The target is a Rap1a immunity protein domain-containing protein from Hyphomicrobiales.

Target sequence: MPHLPRLSSGRSQALGLALSLLAGTQANAQSAGDVLDKMTPEQSTSYINGVVEGLAYARWLQDKPDRTGMACIYDWNYGDDAKANSRRLIAWLERHPDKPVGALVHTLIKKDCGA

Starting binder: SFSEEEIKKLLGKQGFENAAVLPIGNRFALRVFVLKKDVKEVIEKIKKIKEKGLDFRVFPLEPINIDGKNYQPYVIVAKKDKFDELIKLLASSS

The predicted pose of the binder on its target:
């Protein structure tokens, strides 16, 4: 069975860390208004997915070797409820156009996945 | 079923670099990196696999430069019972 990539992925670990660091160091980088109004759908999807990937990796770094939190975040974004969660997120972004997307995404993920 | 090491080798030959696998509920998430120059070919391959009726979803991540190479990462998600078939099709030359 495949294992989680945390120990077996040299380049993947570096990329996950880089994405995590970018999300953590981009205070005020992209506001919800910027993502909704100034990006194409492909750009906004890629940006939001990058934020989620960074949150998942940060959660893995916090909890390792326990993968439960990271898997919850992946399930939130990619699982059975992904469409509903995406719609919930878009509505949340629309209500808070001046807030950073990372903070808004983290709020919803924290409600569903803790930490 | 495939180990993650086998998946990395098989998919790497087809332009899906540094594959990583994470179980999520009744699904696996497969994260891969595709050189930007190869994205068009990879998208065509994915379309052909979807035309065979296999149920999976493809999610883009932010492009990233690693060691001077420009990558387009993807997360590909499929149910556990379809995952081995997905890997075989992604690994195939056709």
């Amino acid at each position: 069975m495949p294992h989680l990539p945390r120990l077996s992925s040299g380049r993947s670990q570096a990329l996950g860390l880089a994405l995590s660091l970018l999300a953590g160091t981009q205070a005020n980088a992209q506001s919800a208004g910027d993502v909704l109004d100034k990006m194409t759908p492909e750009q906004s999807t890629s940006y939001i997915n990058g934020v989620v990937e960074g949150l998942a990796y940060a959660r893995w770094l916090q909890d390792k070797p326990d993968r439960t939190g990271m898997a919850c975040i992946y399930d939130w974004n990619y699982g059975d409820d992904a469409k509903a969660n995406s719609r919930r997120l878009i509505a949340w972004l629309e209500r808070h156009p001046d807030k950073p997307v990372g903070a808004l995404v983290h709020t919803l993920i924290k409600k569903d996945c803790g930490a | 079923s495939f180990s993650e090491e086998e998946i990395k080798k098989l998919l790497g030959k087809q332009g899906f670099e540094n594959a990583a696998v994470l179980p999520i509920g009744n699904r696996f998430a497969l994260r891969v990196f595709v050189l930007k120059k190869d994205v068009k070919e990879v998208i065509e391959k994915i379309k052909k696999i979807k035309e065979k009726g296999l149920d999976f979803r493809v999610f883009p991540l932010e492009p990233i430069n690693i060691d001077g190479k420009n990558y387009q990462p993807y997360v590909i998600v499929a149910k556990k019972d379809k995952f081995d078939e997905l890997i075989k099709l992604l690994a195939s030359s056709s």

All structures and binding outcomes here are computed predictions, with no measurements behind them.

## Mutant 1

Q: Does P60F+I64V weaken the binder's interaction with the target?

A: No, the predicted interaction is essentially unaffected. Binder Pro60 packs against target Thr45 and makes a backbone hydrogen bond to Asn49. Phe60 keeps both and also reaches Glu42 and Ser46 as the pose shifts, while binder position 64 has no lasting contact either way. The starting design stays.

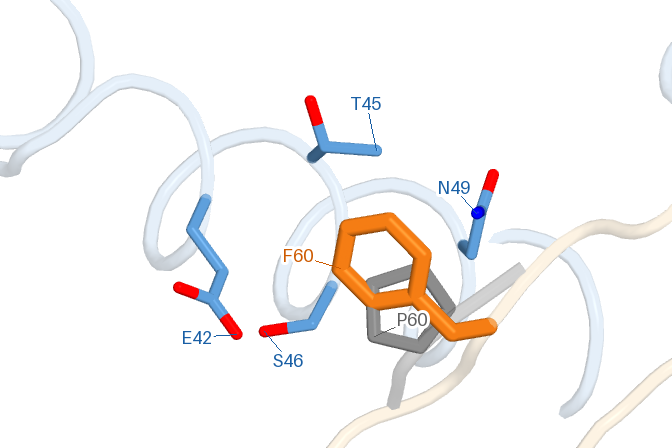
P60F near target Glu42, Thr45, Ser46 and Asn49, with the old side chain gray, the new one orange and the target blue. These views use one predicted model apiece and draw its polar contacts as dashes; the description keeps to bonds found in a majority of the models.

## Mutant 2

Q: Is F28Y expected to enhance or reduce affinity?

A: It is expected to enhance it. Neither ring at this second-strand position touches the target steadily, and binder Arg57 loses its hydrogen bond to the backbone of target Tyr78, so the contacts do not explain the gain. This becomes the best design so far.

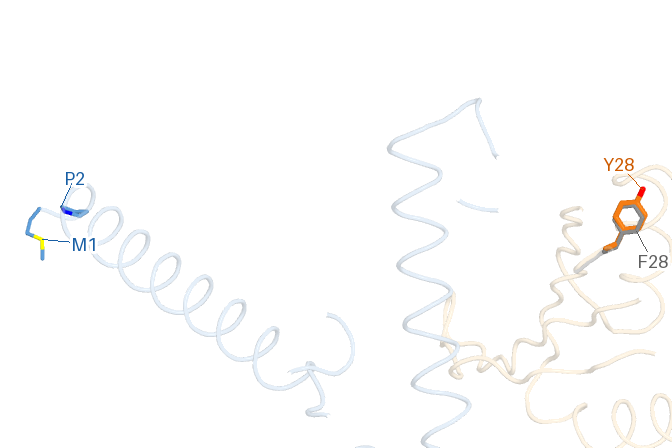
F28Y with target Met1 and Pro2.

## Mutant 3

Q: After V21D, does the binder bind more or less avidly?

A: Far less avidly, the model suggests. Val21, on the binder's first strand, only grazes target Arg67, and with Asp21 no reliable pose emerges. Aspartate is a poor strand former, so it may disturb the binder itself.

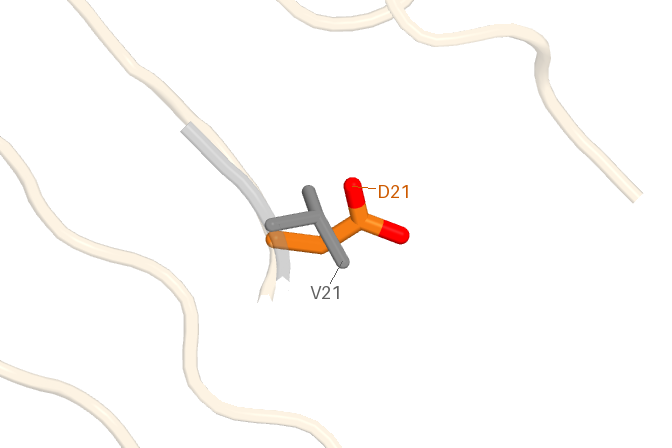
V21D overlaid on the earlier design's pose.

## Mutant 4

Q: Is the L22A mutant better, worse or tied?

A: Much worse in predicted binding, with no dependable pose. Binder Leu22 lies against target Met70, Ala71 and Tyr74. Alanine is probably too small to cover this hydrophobic helix surface.

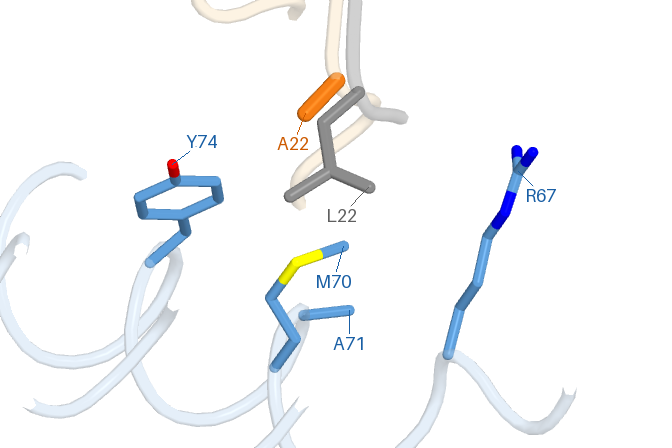
L22A with target Arg67, Met70, Ala71 and Tyr74.

## Mutant 5

Q: Would R27M tighten or loosen the grip on the target?

A: It is predicted to loosen it greatly, leaving the pose uncertain. Arg27, on the binder's second strand, forms a salt bridge with Asp80 in a target loop. Methionine is long but uncharged, which suggests that the charge matters.

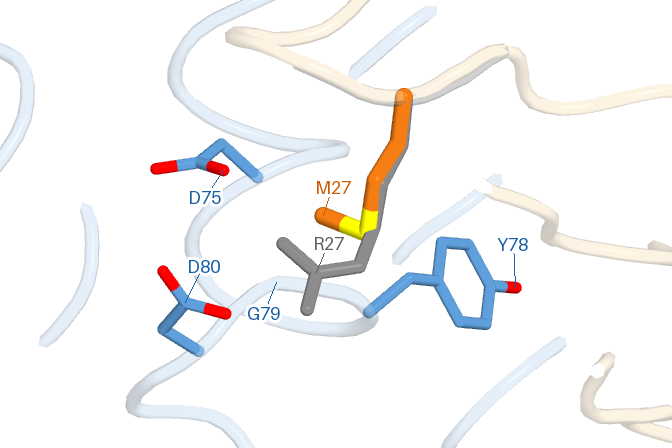
R27M on the earlier pose, with target Asp75, Tyr78, Gly79 and Asp80.

## Mutant 6

Q: Is the I24M mutant going to bind worse?

A: Yes, worse by prediction, and the model cannot place it with confidence. Ile24, on the binder's first strand, rests on target Ala71, Tyr74, Asp75 and Tyr78. Flexible methionine is also hydrophobic, so isoleucine's compact, branched shape may be what fits.

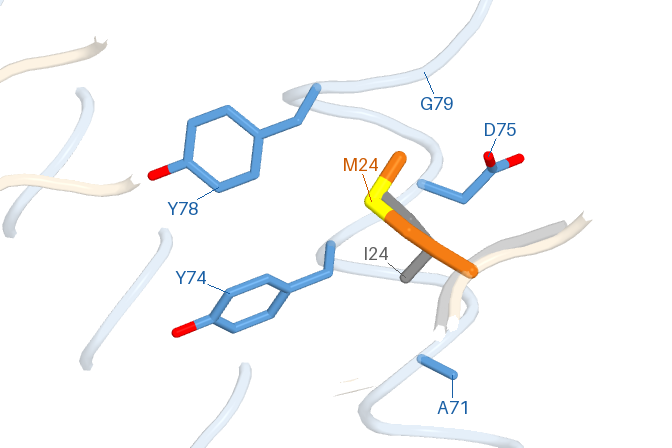
I24M on the earlier pose, with target Ala71, Tyr74, Asp75 and Tyr78.

## Mutant 7

Q: Does L22I+D55E weaken the interaction?

A: No, the predicted interaction tightens greatly. Binder Ile22 keeps leucine's contacts with target Ala71 and Tyr74 but drops Met70. The pose shifts, and binder Ile24 leaves Ala71. The binder's loop residue 55 makes no steady contact as either acid.

Isoleucine may suit the strand better, but the contacts offer no clear reason, and neither mutation is tested alone. Both join F28Y in the best design so far.

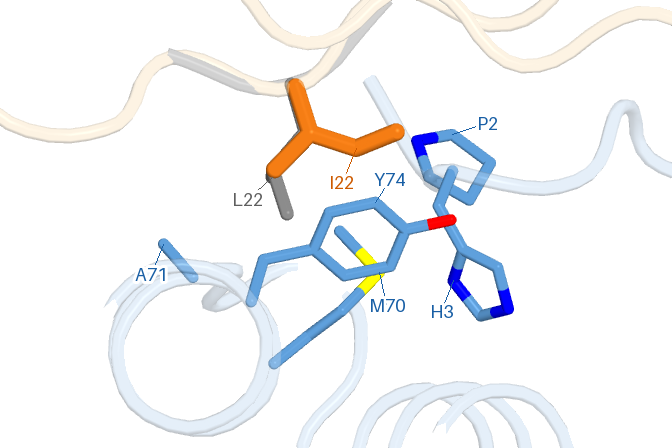
L22I with target Met70, Ala71 and Tyr74, the old binder overlaid on the new pose.

## Mutant 8

Q: Is V21F+R31F expected to enhance or reduce affinity?

A: It is expected to reduce it sharply, with no credible pose. Binder Val21 only brushes target Met1 and Arg67, whereas Arg31, on the second strand, forms a salt bridge with target Glu53. Losing that bridge is a plausible cause, though the bulk of Phe21 could contribute.

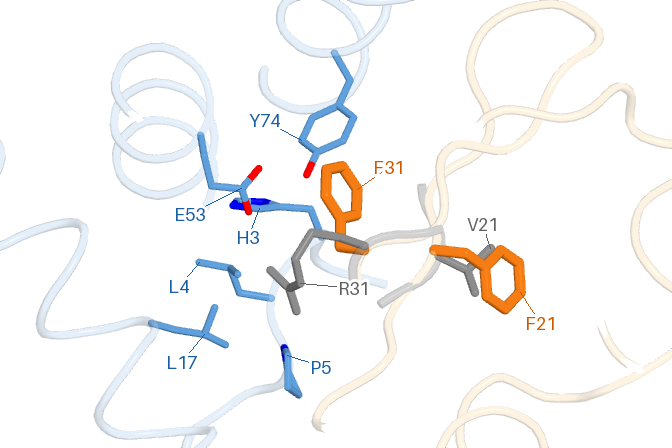
V21F+R31F on the earlier pose, with target His3, Leu17, Glu53 and Tyr74.

## Mutant 9

Q: After R31W, does the binder bind more or less avidly?

A: Far less avidly, by prediction, and the pose is unresolved. Here binder Arg31 is replaced alone. Tryptophan is bulky and has no charge to offer target Glu53, which supports a role for the salt bridge.

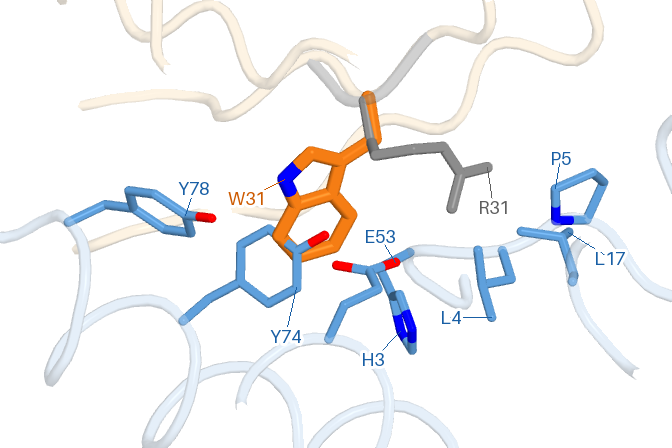
R31W on the earlier pose, with target Glu53, Tyr74 and Tyr78.

## Mutant 10

Q: Is the P60L+V75M mutant better, worse or tied?

A: Much worse in modelled binding, without a trustworthy pose. Binder Pro60 hydrogen-bonds through its backbone to target Asn49, and Val75, on the fifth strand, packs against target Tyr74 and Tyr78. Position 60 accepted phenylalanine in mutant 1, so crowding by Met75 is the likelier cause, though it is not isolated.

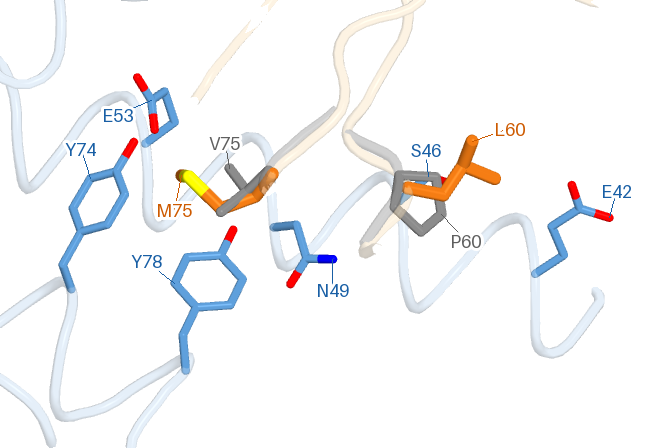
P60L+V75M on the earlier pose, with target Asn49, Tyr74 and Tyr78.

## Mutant 11

Q: Would K8Y+A29V tighten or loosen the grip?

A: It is predicted to loosen it greatly. Position 8, in the binder's first helix, has no steady contact before or after. Binder Ala29 touches target Tyr74, and Val29 adds Tyr78, but the pose shifts and binder Val75 loses Tyr74. Valine may overfill a snug spot, although K8Y cannot be ruled out.

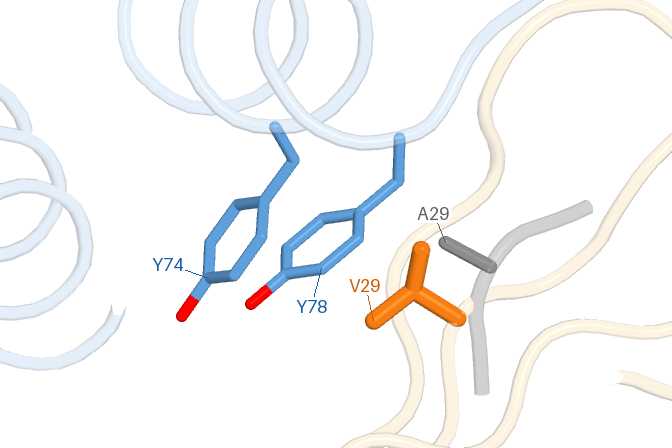
A29V with target Tyr74 and Tyr78.

## Mutant 12

Q: Is the I24H+I64S mutant going to bind worse?

A: Yes, far worse, the model predicts. Binder His24 keeps target Tyr74 and Asp75 but trades Tyr78 for Ala71. In the shifted pose, binder Arg27 gains Gly79, while Ile22 loses Ala71 and Val75 loses Tyr74. The flat, polar ring may unsettle the hydrophobic cluster. Binder position 64 stays out of steady contact, though serine there could affect the fold.

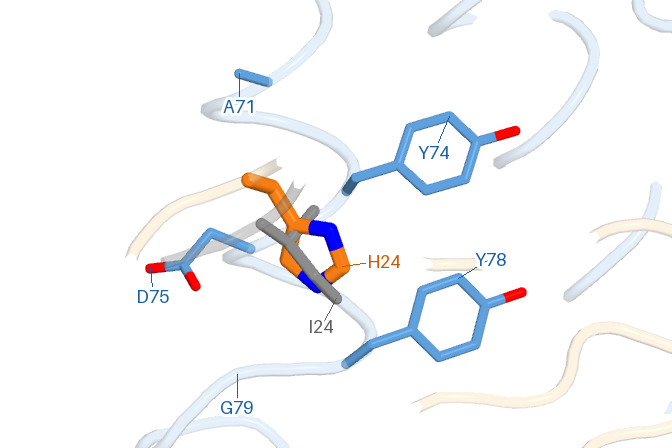
I24H with target Ala71, Tyr74, Asp75 and Tyr78.

## Mutant 13

Q: Does R27M+R31Q weaken the interaction?

A: Yes, it greatly weakens the predicted interaction, and no firm pose is found. The binder loses the charges behind its salt bridges to target Asp80 and Glu53. R27M was already very costly alone, so this says little about glutamine at 31.

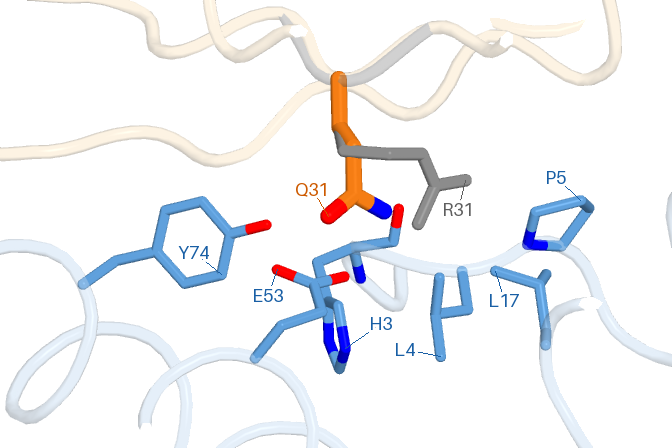
R31Q on the earlier pose, with target Glu53 and Tyr74.

## Mutant 14

Q: Is I24K expected to enhance or reduce affinity?

A: It is expected to reduce it severely, leaving the pose in doubt. Binder Ile24 packs against target Tyr74, Asp75 and Tyr78. Lysine could in principle pair with Asp75, but like methionine and histidine it lacks the compact hydrophobic shape this site seems to prefer.

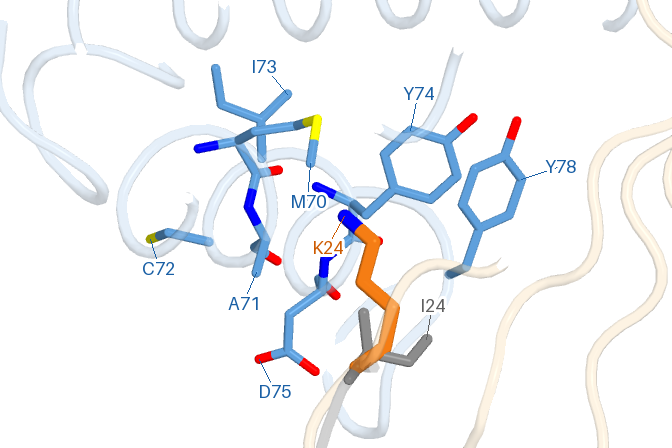
I24K on the earlier pose, with target Tyr74, Asp75 and Tyr78.

## Mutant 15

Q: After E4I+V75F, does the binder bind more or less avidly?

A: Far less avidly, it is predicted, with no reliable placement. Binder Glu4, in the first helix, only skims target Met1, while Val75 sits against target Tyr74 and Tyr78. Phenylalanine may crowd those rings, as suspected for methionine, but again a second mutation clouds the cause.

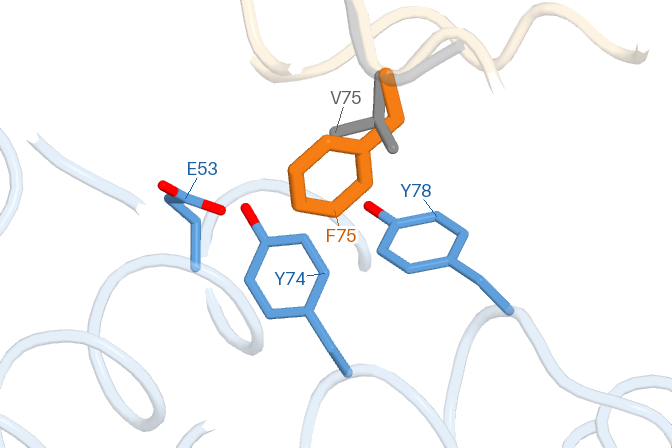
V75F on the earlier pose, with target Glu53, Tyr74 and Tyr78.

## Mutant 16

Q: Is the A20G mutant better, worse or tied?

A: Much worse in predicted binding. Binder Ala20 has only a faint contact with target His3, Gly20 has no steady one, and the pose shifts. So small a loss hardly explains the result, but glycine may make the first strand too flexible.

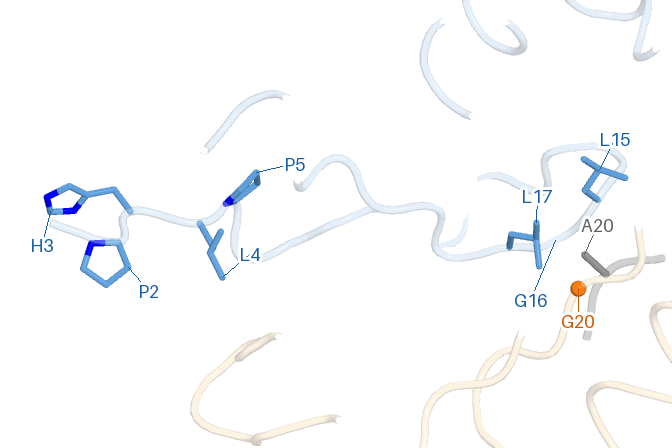
A20G with target Pro2, His3, Leu4 and Pro5.

## Mutant 17

Q: Would K8E tighten or loosen the grip?

A: Neither, by prediction. Binder Lys8 has no lasting contact, whereas Glu8 touches target Ser9, and the shifted pose brings binder Ile66 against target Leu19. These additions bring no clear benefit, and K8E is not kept.

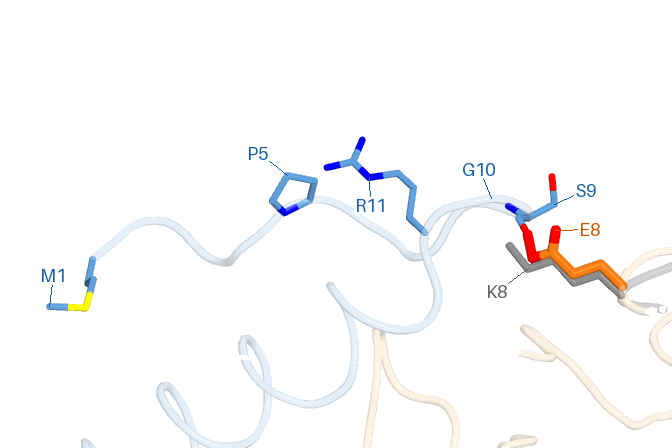
K8E with target Ser9, Gly10 and Arg11.

## What the target wants

The best design overall is mutant 7, carrying L22I+F28Y+D55E. It is predicted to bind far better than the start, with a confidently modelled interface.

Final binder: SFSEEEIKKLLGKQGFENAAVIPIGNRYALRVFVLKKDVKEVIEKIKKIKEKGLEFRVFPLEPINIDGKNYQPYVIVAKKDKFDELIKLLASSS

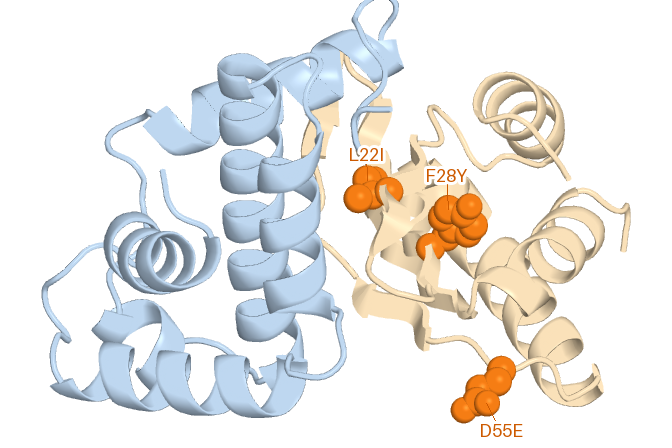
The final complex, with the target pale blue, the binder pale orange and side chains changed from the start as orange spheres.

The predictions favor a close-fitting hydrophobic sheet over target Ala71, Tyr74 and Tyr78. On the binder, that means isoleucine at 22 and 24, small Ala29 and Val75, and the untested Phe59 and Val77 against Tyr78. They also favor keeping binder Arg27 and Arg31 to pair with target Asp80 and Glu53.

Binder Pro60 and Glu62 add backbone hydrogen bonds to target Asn49 and Ser46, while binder Leu61 packs against Asn49 and Glu53. Tyr28 helps without steady contact, and Glu55's own contribution is unknown.

The predictions argue against removing either arginine's charge, shrinking position 22, replacing Ile24 with a long or polar residue, or putting glycine at 20 or aspartate at 21. Larger residues at 29 and 75 also look risky, though they appear only in double mutants. Extra contacts alone do not ensure better predicted binding.